Substitutions in an antibody Fv against the zinc uptake regulation protein

The target is the zinc uptake regulation protein, a bacterial transcription regulator that senses zinc.

Target sequence: MTTAPLGGSNTAPVRGRSTRQRAAVAAALDEVDEFRSAQELHDMLKHRGDSVGLTTVYRTLQSLADAGEVDVLRTSDGESVYRRCSSGDHHHHLVCRVCGKAVEVEGPAVEKWAESIASQHGYVNVAHTVEIFGTCESCAASPAP

Starting Fv: VH: QVQLQESGPGLVKPSETLSLTCTVSGFSLRNSLIHWVRQAPGKGLEWLGVINADGNADYNTPFTSRLTISVDTSKNQFSLKLSSVTAADTAVYYCARSELGYFDHWGQGTLVTVSS VL: EIVLTQSPDFQSVTPKEKVTITCRASQSVSRYLHWYQQKPDQSPKLLIKHASTLQSGIPSRFSGSGSGTDFTLTINSLEAEDAATYYCQQLGDDLLTFGQGTKLEIK

In silico complex, binder last:
Amino acid sequence: MTTAPLGGSNTAPVRGRSTRQRAAVAAALDEVDEFRSAQELHDMLKHRGDSVGLTTVYRTLQSLADAGEVDVLRTSDGESVYRRCSSGDHHHHLVCRVCGKAVEVEGPAVEKWAESIASQHGYVNVAHTVEIFGTCESCAASPAP
Amino acid sequence: QVQLQESGPGLVKPSETLSLTCTVSGFSLRNSLIHWVRQAPGKGLEWLGVINADGNADYNTPFTSRLTISVDTSKNQFSLKLSSVTAADTAVYYCARSELGYFDHWGQGTLVTVSS
Amino acid sequence: EIVLTQSPDFQSVTPKEKVTITCRASQSVSRYLHWYQQKPDQSPKLLIKHASTLQSGIPSRFSGSGSGTDFTLTINSLEAEDAATYYCQQLGDDLLTFGQGTKLEIK
């Protein structure tokens, strides 16, 4: 494409193709609430007929993560998975021990529970850190006989 | 340590299929892309294509009808098959790793000569 | 397809000289342009990523600059070991391409 903007009020030399590619990846992230690998996201785009190149997906996801627009988690086998950032800021994660998938969970219920337990035992000035590990529904329903 | 090693026959007859293997170690396949790049003697670098660990591949336009790139993650192996070769396919073939669109690790390359 | 055109194709240089190699893209690649060094009978080696970021382990005499369509690789004080062929490379969603190469030889 050679129709870059002429001189004048605009200086956006990568506006066309790069912006569309970034938008396509971001839109795929918005269509799911779960963390997805770059491989899964590329597969989603391909099945929808979007012709975003494989390397472009990986590069774009890292760029979005560097800009703080997506959350990145690393699974136990070292795979990076991505999810669009929520408007909230302090989320806990529920992580599958089998597949490494993580689900963002809200903190108020956990904080309430921690306060209740501390109160039951007479503790004050309680602090907590929470990551919840388990087996996700699909892994628990594995097709093993 | 990140390593990539190409292997395959050094001589292929015209009209046959060139088959190469890249064996990798020292990094997570799930975050990396493996590319094939070739270099004809005395010439520049030519990108052939790329593949991820799930087997999704993209090919350079001139090669879409002749080139297949595949993966066997159980063996840490990536394969290249180029059909209907001619003397123009004589080159050193490299596999290379990327994550962010540049090649930070390369194999040592393997020369393939197409000759009758 | 984005064509990368390097200049010059060949340059004979004296040690300690400053050497400049250019790479021009047929359309904007933003900062996503990378430089490689290839010595005879060796694999290419990454020097500069994202136009100007020096790869770990590369001597500080190498530097890169540019954005959009015009990029420059600079060797500020050439060493004999820098005799090699240099390639620029870009990636867009259409195709990954290399420049045609610039060969540096020592006088």

The site is largely helical. One stretch presents Gln39, Glu40, His42 and Asp43, and another, following Gly53, presents Leu54, Thr55, Tyr58, Arg59 and Gln62. Arg17 and a loop and strand running from Asp77 to Ser80 also contribute. Binder residues are marked VH or VL, and all others belong to the target. Numbering is sequential along each chain and follows no antibody scheme. Nothing here has been measured: both the structures and the outcomes are computed predictions.

Each step is made on the reference, the best design up to that point, and is compared with it. The starting Fv is the first reference.

Step 1. VH asparagine 31 goes to serine and VH alanine 53 to glycine. The asparagine hydrogen-bonds to the backbone of Gly78 and Ser80 and rests against Glu79, while the alanine only grazes Gln39. After these substitutions, the binder is predicted to bind about as before, and the reference stays. VH Ser31 keeps the Glu79 contact but loses the hydrogen bonds, and VH Leu100 leaves Gln62. A backbone hydrogen bond to Gln39 passes from VH Arg30 to VH Gly53, and VH Asp58 meets target Gly53, so gains may offset losses.

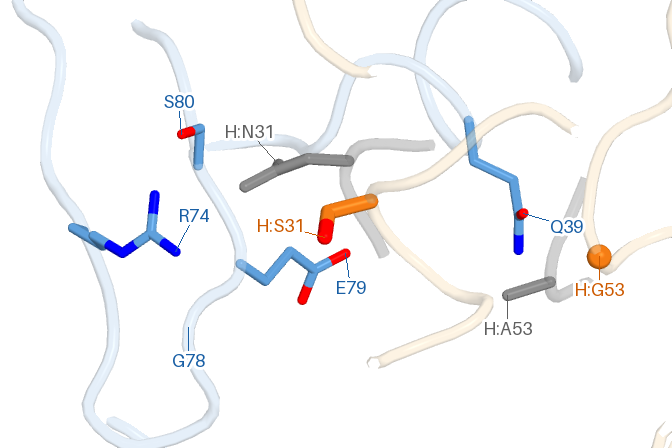
VH asparagine 31 to serine and alanine 53 to glycine, with old side chains gray, new ones orange, and target residues, including Gln39, Gly78, Glu79 and Ser80, blue. Here and below, any dashes link polar atoms that lie close in one sampled model; the text counts only contacts that most of the models share.

Step 2. VH asparagine 31, bonded to the Gly78 and Ser80 backbone, goes to tyrosine, and VH asparagine 56, which lies against His42, goes to arginine. Once this pair is in place, modelled binding is far weaker. The variant cannot be placed reliably on the target. Either larger side chain might crowd the interface, but their effects cannot be separated.

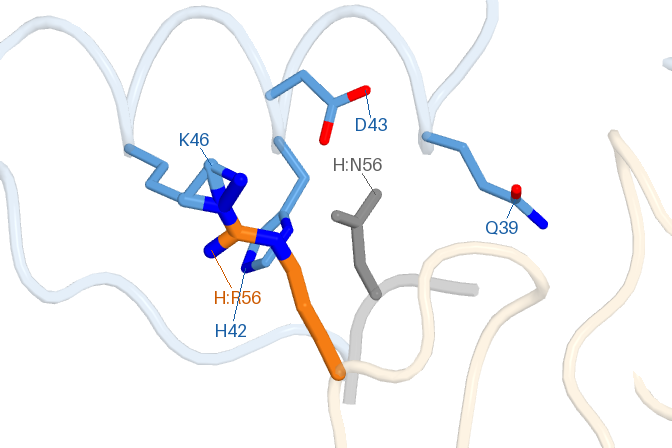
VH asparagine 56 to arginine, with target Gln39, His42, Asp43 and Lys46.

Step 3. VH asparagine 56, the neighbour of His42, goes to tyrosine on its own. The substitution weakens predicted binding. There is no dependable structure to inspect, though a plausible reading is that an aromatic ring fits this polar patch less well than a compact amide.

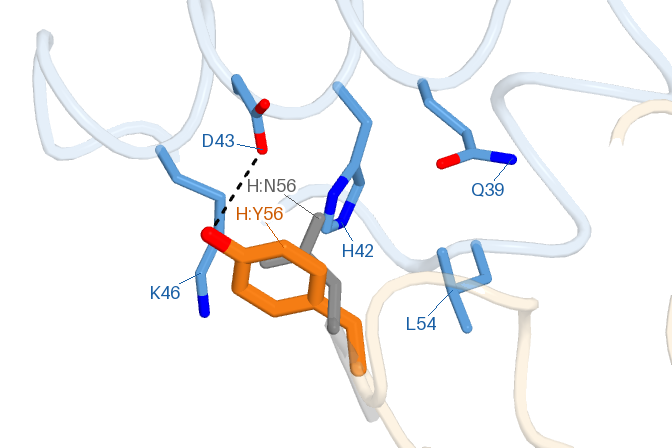
VH asparagine 56 to tyrosine, with target Gln39, His42, Asp43, Lys46 and Leu54.

Step 4. VH aspartate 58 goes to glutamine and VL serine 30 to arginine. The aspartate hydrogen-bonds to the backbone of Leu54, and the serine has no consistent partner. With these substitutions, the binder is expected to bind much less tightly, and its position becomes uncertain. A carboxylate suits the exposed backbone amides at the start of a helix, so losing it is the likelier cause, although the arginine may contribute.

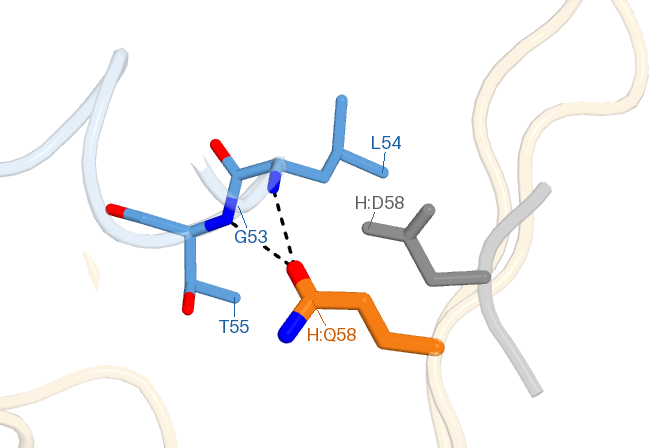
VH aspartate 58 to glutamine, with target Gly53, Leu54 and Thr55.

Step 5. VH asparagine 56, against His42, goes to threonine, and VH aspartate 58, bonded to the Leu54 backbone, goes to serine. Introducing the pair sharply decreases predicted affinity. No clear binding mode emerges. Serine may be too short to replace the aspartate, and it lacks the charge, but the branched threonine could also be at fault.

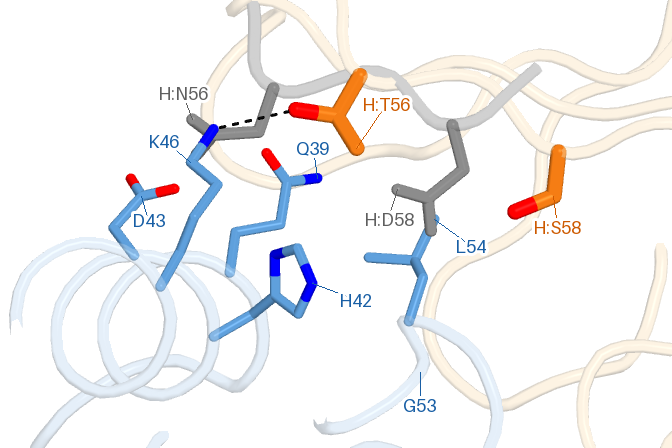
VH asparagine 56 to threonine and aspartate 58 to serine, with target His42, Asp43, Gly53 and Leu54.

Step 6. VH glutamate 99 in CDR-H3 goes to isoleucine, and VL serine 28 in CDR-L1 to glycine. The glutamate just brushes Tyr58, and the serine makes no lasting contact. Provided both are present, the binder's hold is expected to loosen. The complex is not modelled with confidence, and such sparse original contacts do not explain the loss.

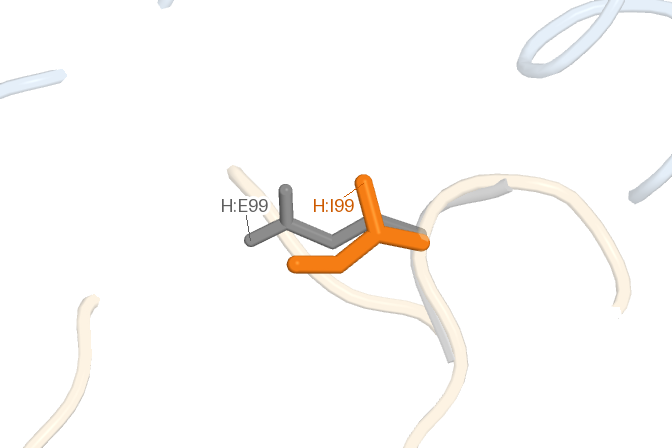
VH glutamate 99 to isoleucine, laid onto the reference pose, with no target residue near enough to draw.

Step 7. VH valine 50 in CDR-H2, which sits against Leu54, goes to tyrosine. After this substitution, the binder is predicted to bind far more loosely. It finds no settled position. Valine against leucine is a compact hydrophobic contact, and there is probably too little room for a phenol ring.

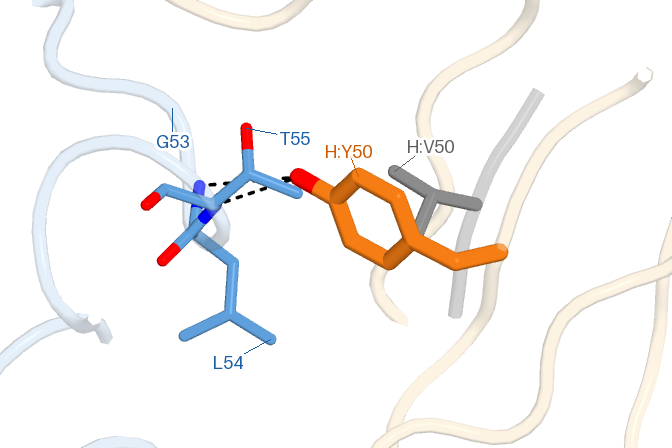
VH valine 50 to tyrosine, with target Gly53, Leu54 and Thr55.

Step 8. VH asparagine 52, touching Gln39 and Leu54, goes to glycine, and VL tyrosine 32, lying along Arg59, goes to phenylalanine. Once both changes are made, computed binding is much weaker, with no trustworthy pose. Glycine removes a contacting side chain and may loosen CDR-H2, whereas phenylalanine removes only a hydroxyl. That points toward the glycine without isolating it.

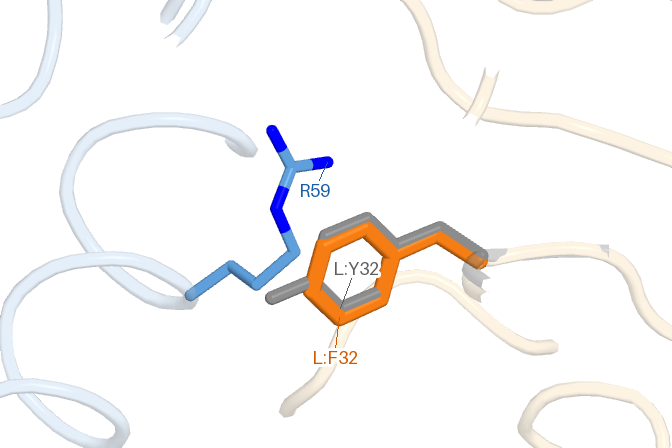
VL tyrosine 32 to phenylalanine, laid onto the reference pose, with target Arg59.

Step 9. VH serine 28 in CDR-H1, which only skims Asp77 and Gly78, goes to isoleucine. The substitution strengthens predicted binding, and this variant becomes the reference. VH Ile28 settles against Gly78, where the absence of a side chain probably leaves backbone for a larger nonpolar group to cover. Elsewhere, VH Asp58 closes on Leu54 and VH Asp54 gains a hydrogen bond to Gln39. VH Arg30 trades its backbone bond to Gln39 for a packing contact, and VH Asn52 leaves that residue.

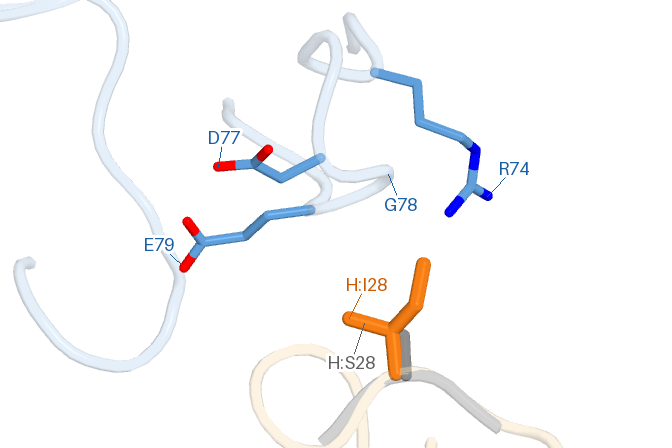
VH serine 28 to isoleucine, with target Arg74, Asp77, Gly78 and Glu79.

Step 10. VH aspartate 54, hydrogen-bonded to Gln39, goes to arginine, and VH leucine 100, against Gln62, goes to tyrosine. With this pair, the binder is expected to bind more tightly, and both are carried into the new reference. VH Arg54 gives up the hydrogen bond but still touches Gln39 and forms a salt bridge with Asp43. VH Tyr100 stays on Gln62, and VH Arg30 gains a salt bridge with Asp77. Reversing a negative charge beside an acidic patch is a reasonable explanation, though the tyrosine may share the credit.

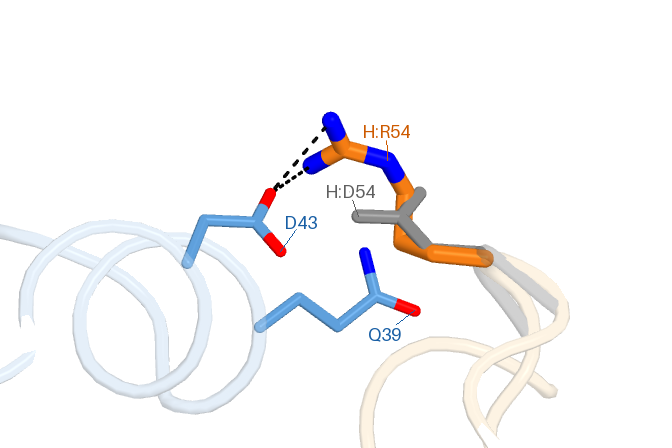
VH aspartate 54 to arginine, with target Gln39 and Asp43.

Step 11. VH alanine 53, in slight contact with Gln39, goes to serine, and VL leucine 91 goes to threonine. The leucine touches Thr55 and bonds to Arg59 through its own backbone. Introducing both increases predicted affinity, and the variant becomes the reference. VH Ser53 hydrogen-bonds to Gln39, and VL Thr91 keeps the backbone bond. Thr55 now meets VL Leu96 in place of VL residue 91, VH Leu33 and VH Val50. The gain could come from the new hydrogen bond, the repacking, or both.

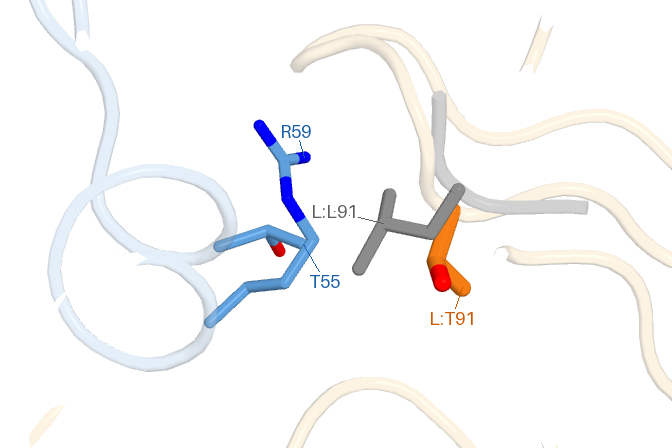
VL leucine 91 to threonine, with target Thr55 and Arg59.

Step 12. VH arginine 54 goes to asparagine. In the current reference, the arginine lies against Gln39 and forms salt bridges with Glu40 and Asp43. With the asparagine present, the binder's predicted hold stays about the same, and the reference keeps arginine. VH Asn54 still touches Gln39 and hydrogen-bonds to Asp43. A neutral donor apparently serves, so any benefit from this position in step 10 may not require a positive charge.

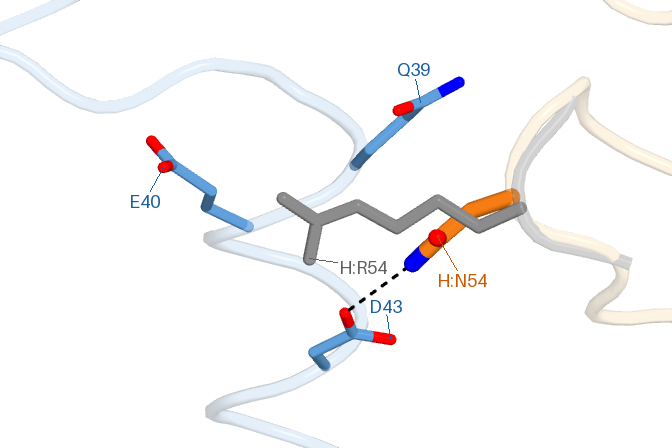
VH arginine 54 to asparagine, with target Gln39, Glu40 and Asp43.

Step 13. VH leucine 33, in contact with Leu54 and Tyr58, goes to tyrosine. VH aspartate 58, which touches Leu54 and bonds to its backbone, goes to methionine. After these substitutions, modelled binding is far looser, and no reliable complex results. The ring may crowd Leu54, and methionine cannot reproduce the carboxylate's hydrogen bond, so either could be responsible.

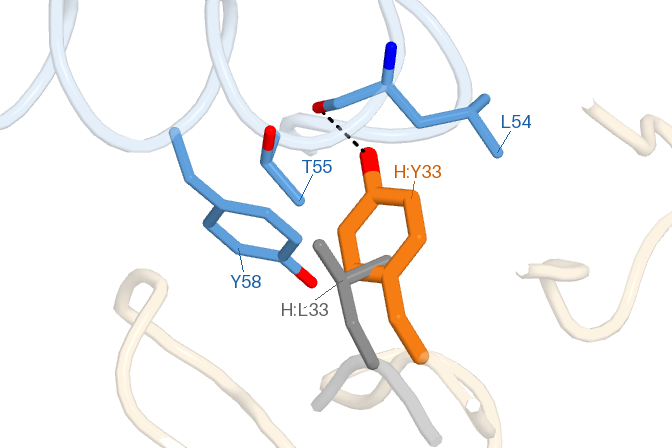
VH leucine 33 to tyrosine, with target Leu54, Thr55 and Tyr58.

Step 14. VH valine 50, against Leu54, goes to tryptophan, and VL glycine 92, which scarcely reaches Arg59, goes to leucine. Once both are in, the binder is predicted to bind much more loosely. Its placement is uncertain. The result agrees with step 7 in suggesting little space at VH position 50, although replacing a glycine in CDR-L3 may carry its own cost.

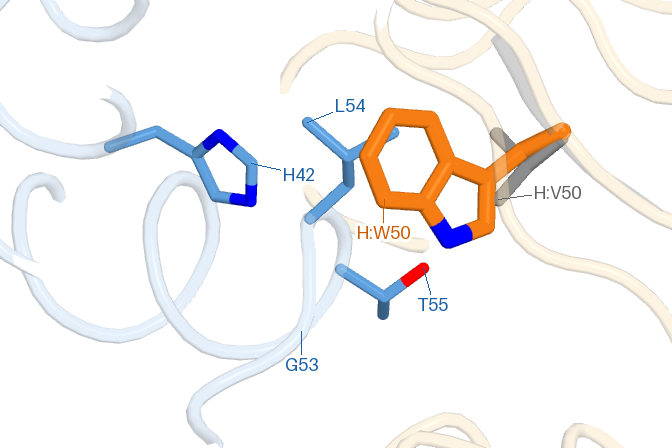
VH valine 50 to tryptophan, laid onto the reference pose, with target His42, Gly53, Leu54 and Thr55.

Step 15. VL tyrosine 32, which lies along Arg59, goes to glutamine. The substitution leaves predicted binding essentially unchanged, and the reference keeps tyrosine. VL Gln32 rests against Arg59 too, which suggests that this contact does not need an aromatic ring.

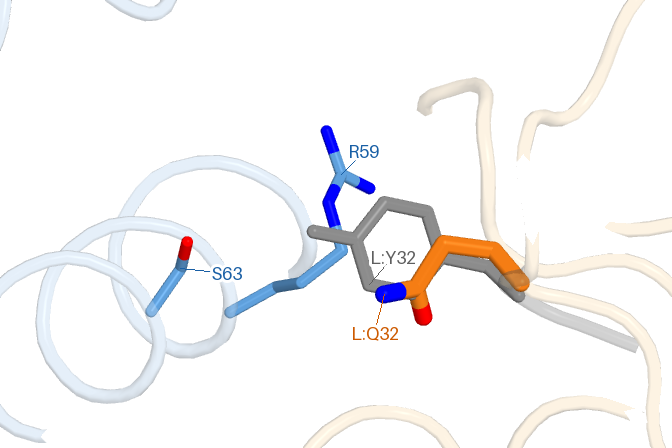
VL tyrosine 32 to glutamine, with target Arg59 and Ser63.

Step 16. VH asparagine 31, which bonds to the Gly78 and Ser80 backbone and touches Glu79, goes to serine. VH asparagine 52, against Leu54, goes to aspartate. With this pair, the binder is expected to bind less tightly. VH Ser31 makes only glancing contacts, VH Asp52 stays on Leu54, and VL Asp94 loses a hydrogen bond to the Thr56 backbone. New contacts from VH Arg54 to Gln39 and VH Asn56 to Leu54 apparently do not compensate. Since the same serine is tolerated in step 1, a charge beside Leu54 may be the trouble, but the backgrounds differ.

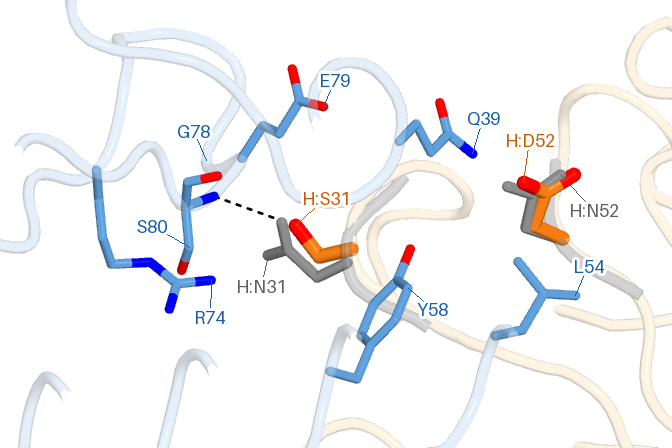
VH asparagine 31 to serine and asparagine 52 to aspartate, with target Leu54, Tyr58, Gly78, Glu79 and Ser80.

Step 17. VH arginine 30 goes to tyrosine and VH asparagine 31 to isoleucine. The arginine touches Gln39 and forms salt bridges with Asp77 and Glu79, and the asparagine bonds to the Gly78 and Ser80 backbone. Introducing the pair decreases predicted affinity, so the reference stands. Both new residues touch Glu79, and VH Tyr30 hydrogen-bonds to Asp77, but the salt bridges and backbone bonds are gone. Added bulk seems a poor substitute for polar partners on this acidic stretch.

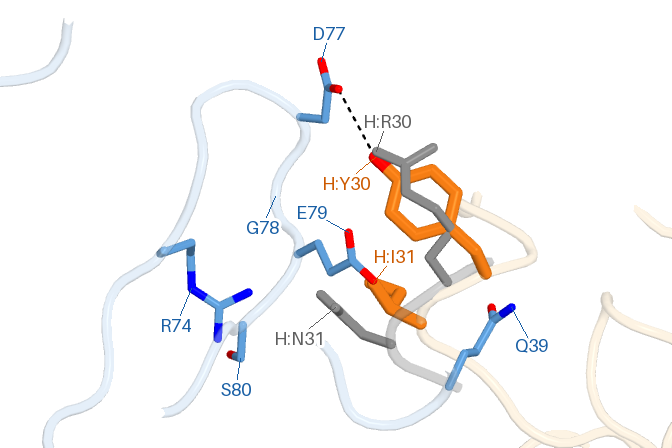
VH arginine 30 to tyrosine and asparagine 31 to isoleucine, with target Gln39, Asp77, Gly78, Glu79 and Ser80.

The best design of the series is the reference from step 11. It carries VH Ile28, VH Ser53, VH Arg54, VH Tyr100 and VL Thr91. It is predicted to bind far better than the start, and its interface is modelled with confidence.

Final Fv: VH: QVQLQESGPGLVKPSETLSLTCTVSGFILRNSLIHWVRQAPGKGLEWLGVINSRGNADYNTPFTSRLTISVDTSKNQFSLKLSSVTAADTAVYYCARSEYGYFDHWGQGTLVTVSS VL: EIVLTQSPDFQSVTPKEKVTITCRASQSVSRYLHWYQQKPDQSPKLLIKHASTLQSGIPSRFSGSGSGTDFTLTINSLEAEDAATYYCQQTGDDLLTFGQGTKLEIK

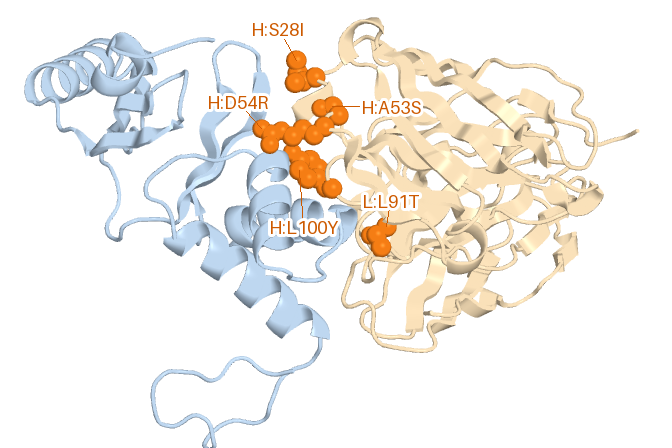
The whole final complex, with the target pale blue, the binder pale orange, and side chains that differ from the start as orange spheres.

The predictions favor a close fit around target Leu54, made by the aliphatic VH Leu33 and VH Val50, the neutral VH Asn52, and VH Asp58 bonded to the backbone. At Gln39 to Asp43 they favor hydrogen-bonding side chains: serine at VH 53, arginine or asparagine at VH 54, and asparagine at VH 56. Along Asp77 to Ser80 they favor nonpolar cover from VH Ile28, a positive charge at VH 30 and an amide at VH 31. VH Tyr100 meets Gln62, the VL Thr91 backbone holds Arg59, VL Asp93 pairs with Arg17, and VL Asp94 bonds to Gly53 and Thr56. VL 32 accepts tyrosine or glutamine.

The clearest thing to avoid is tyrosine at VH 50 or VH 56, each of which lowers predicted binding on its own. Paired substitutions also argue, less directly, against replacing VH Asp58, putting large rings at VH 33 or VH 50, placing glycine or aspartate at VH 52, and stripping the charge and amide from VH 30 and VH 31 together.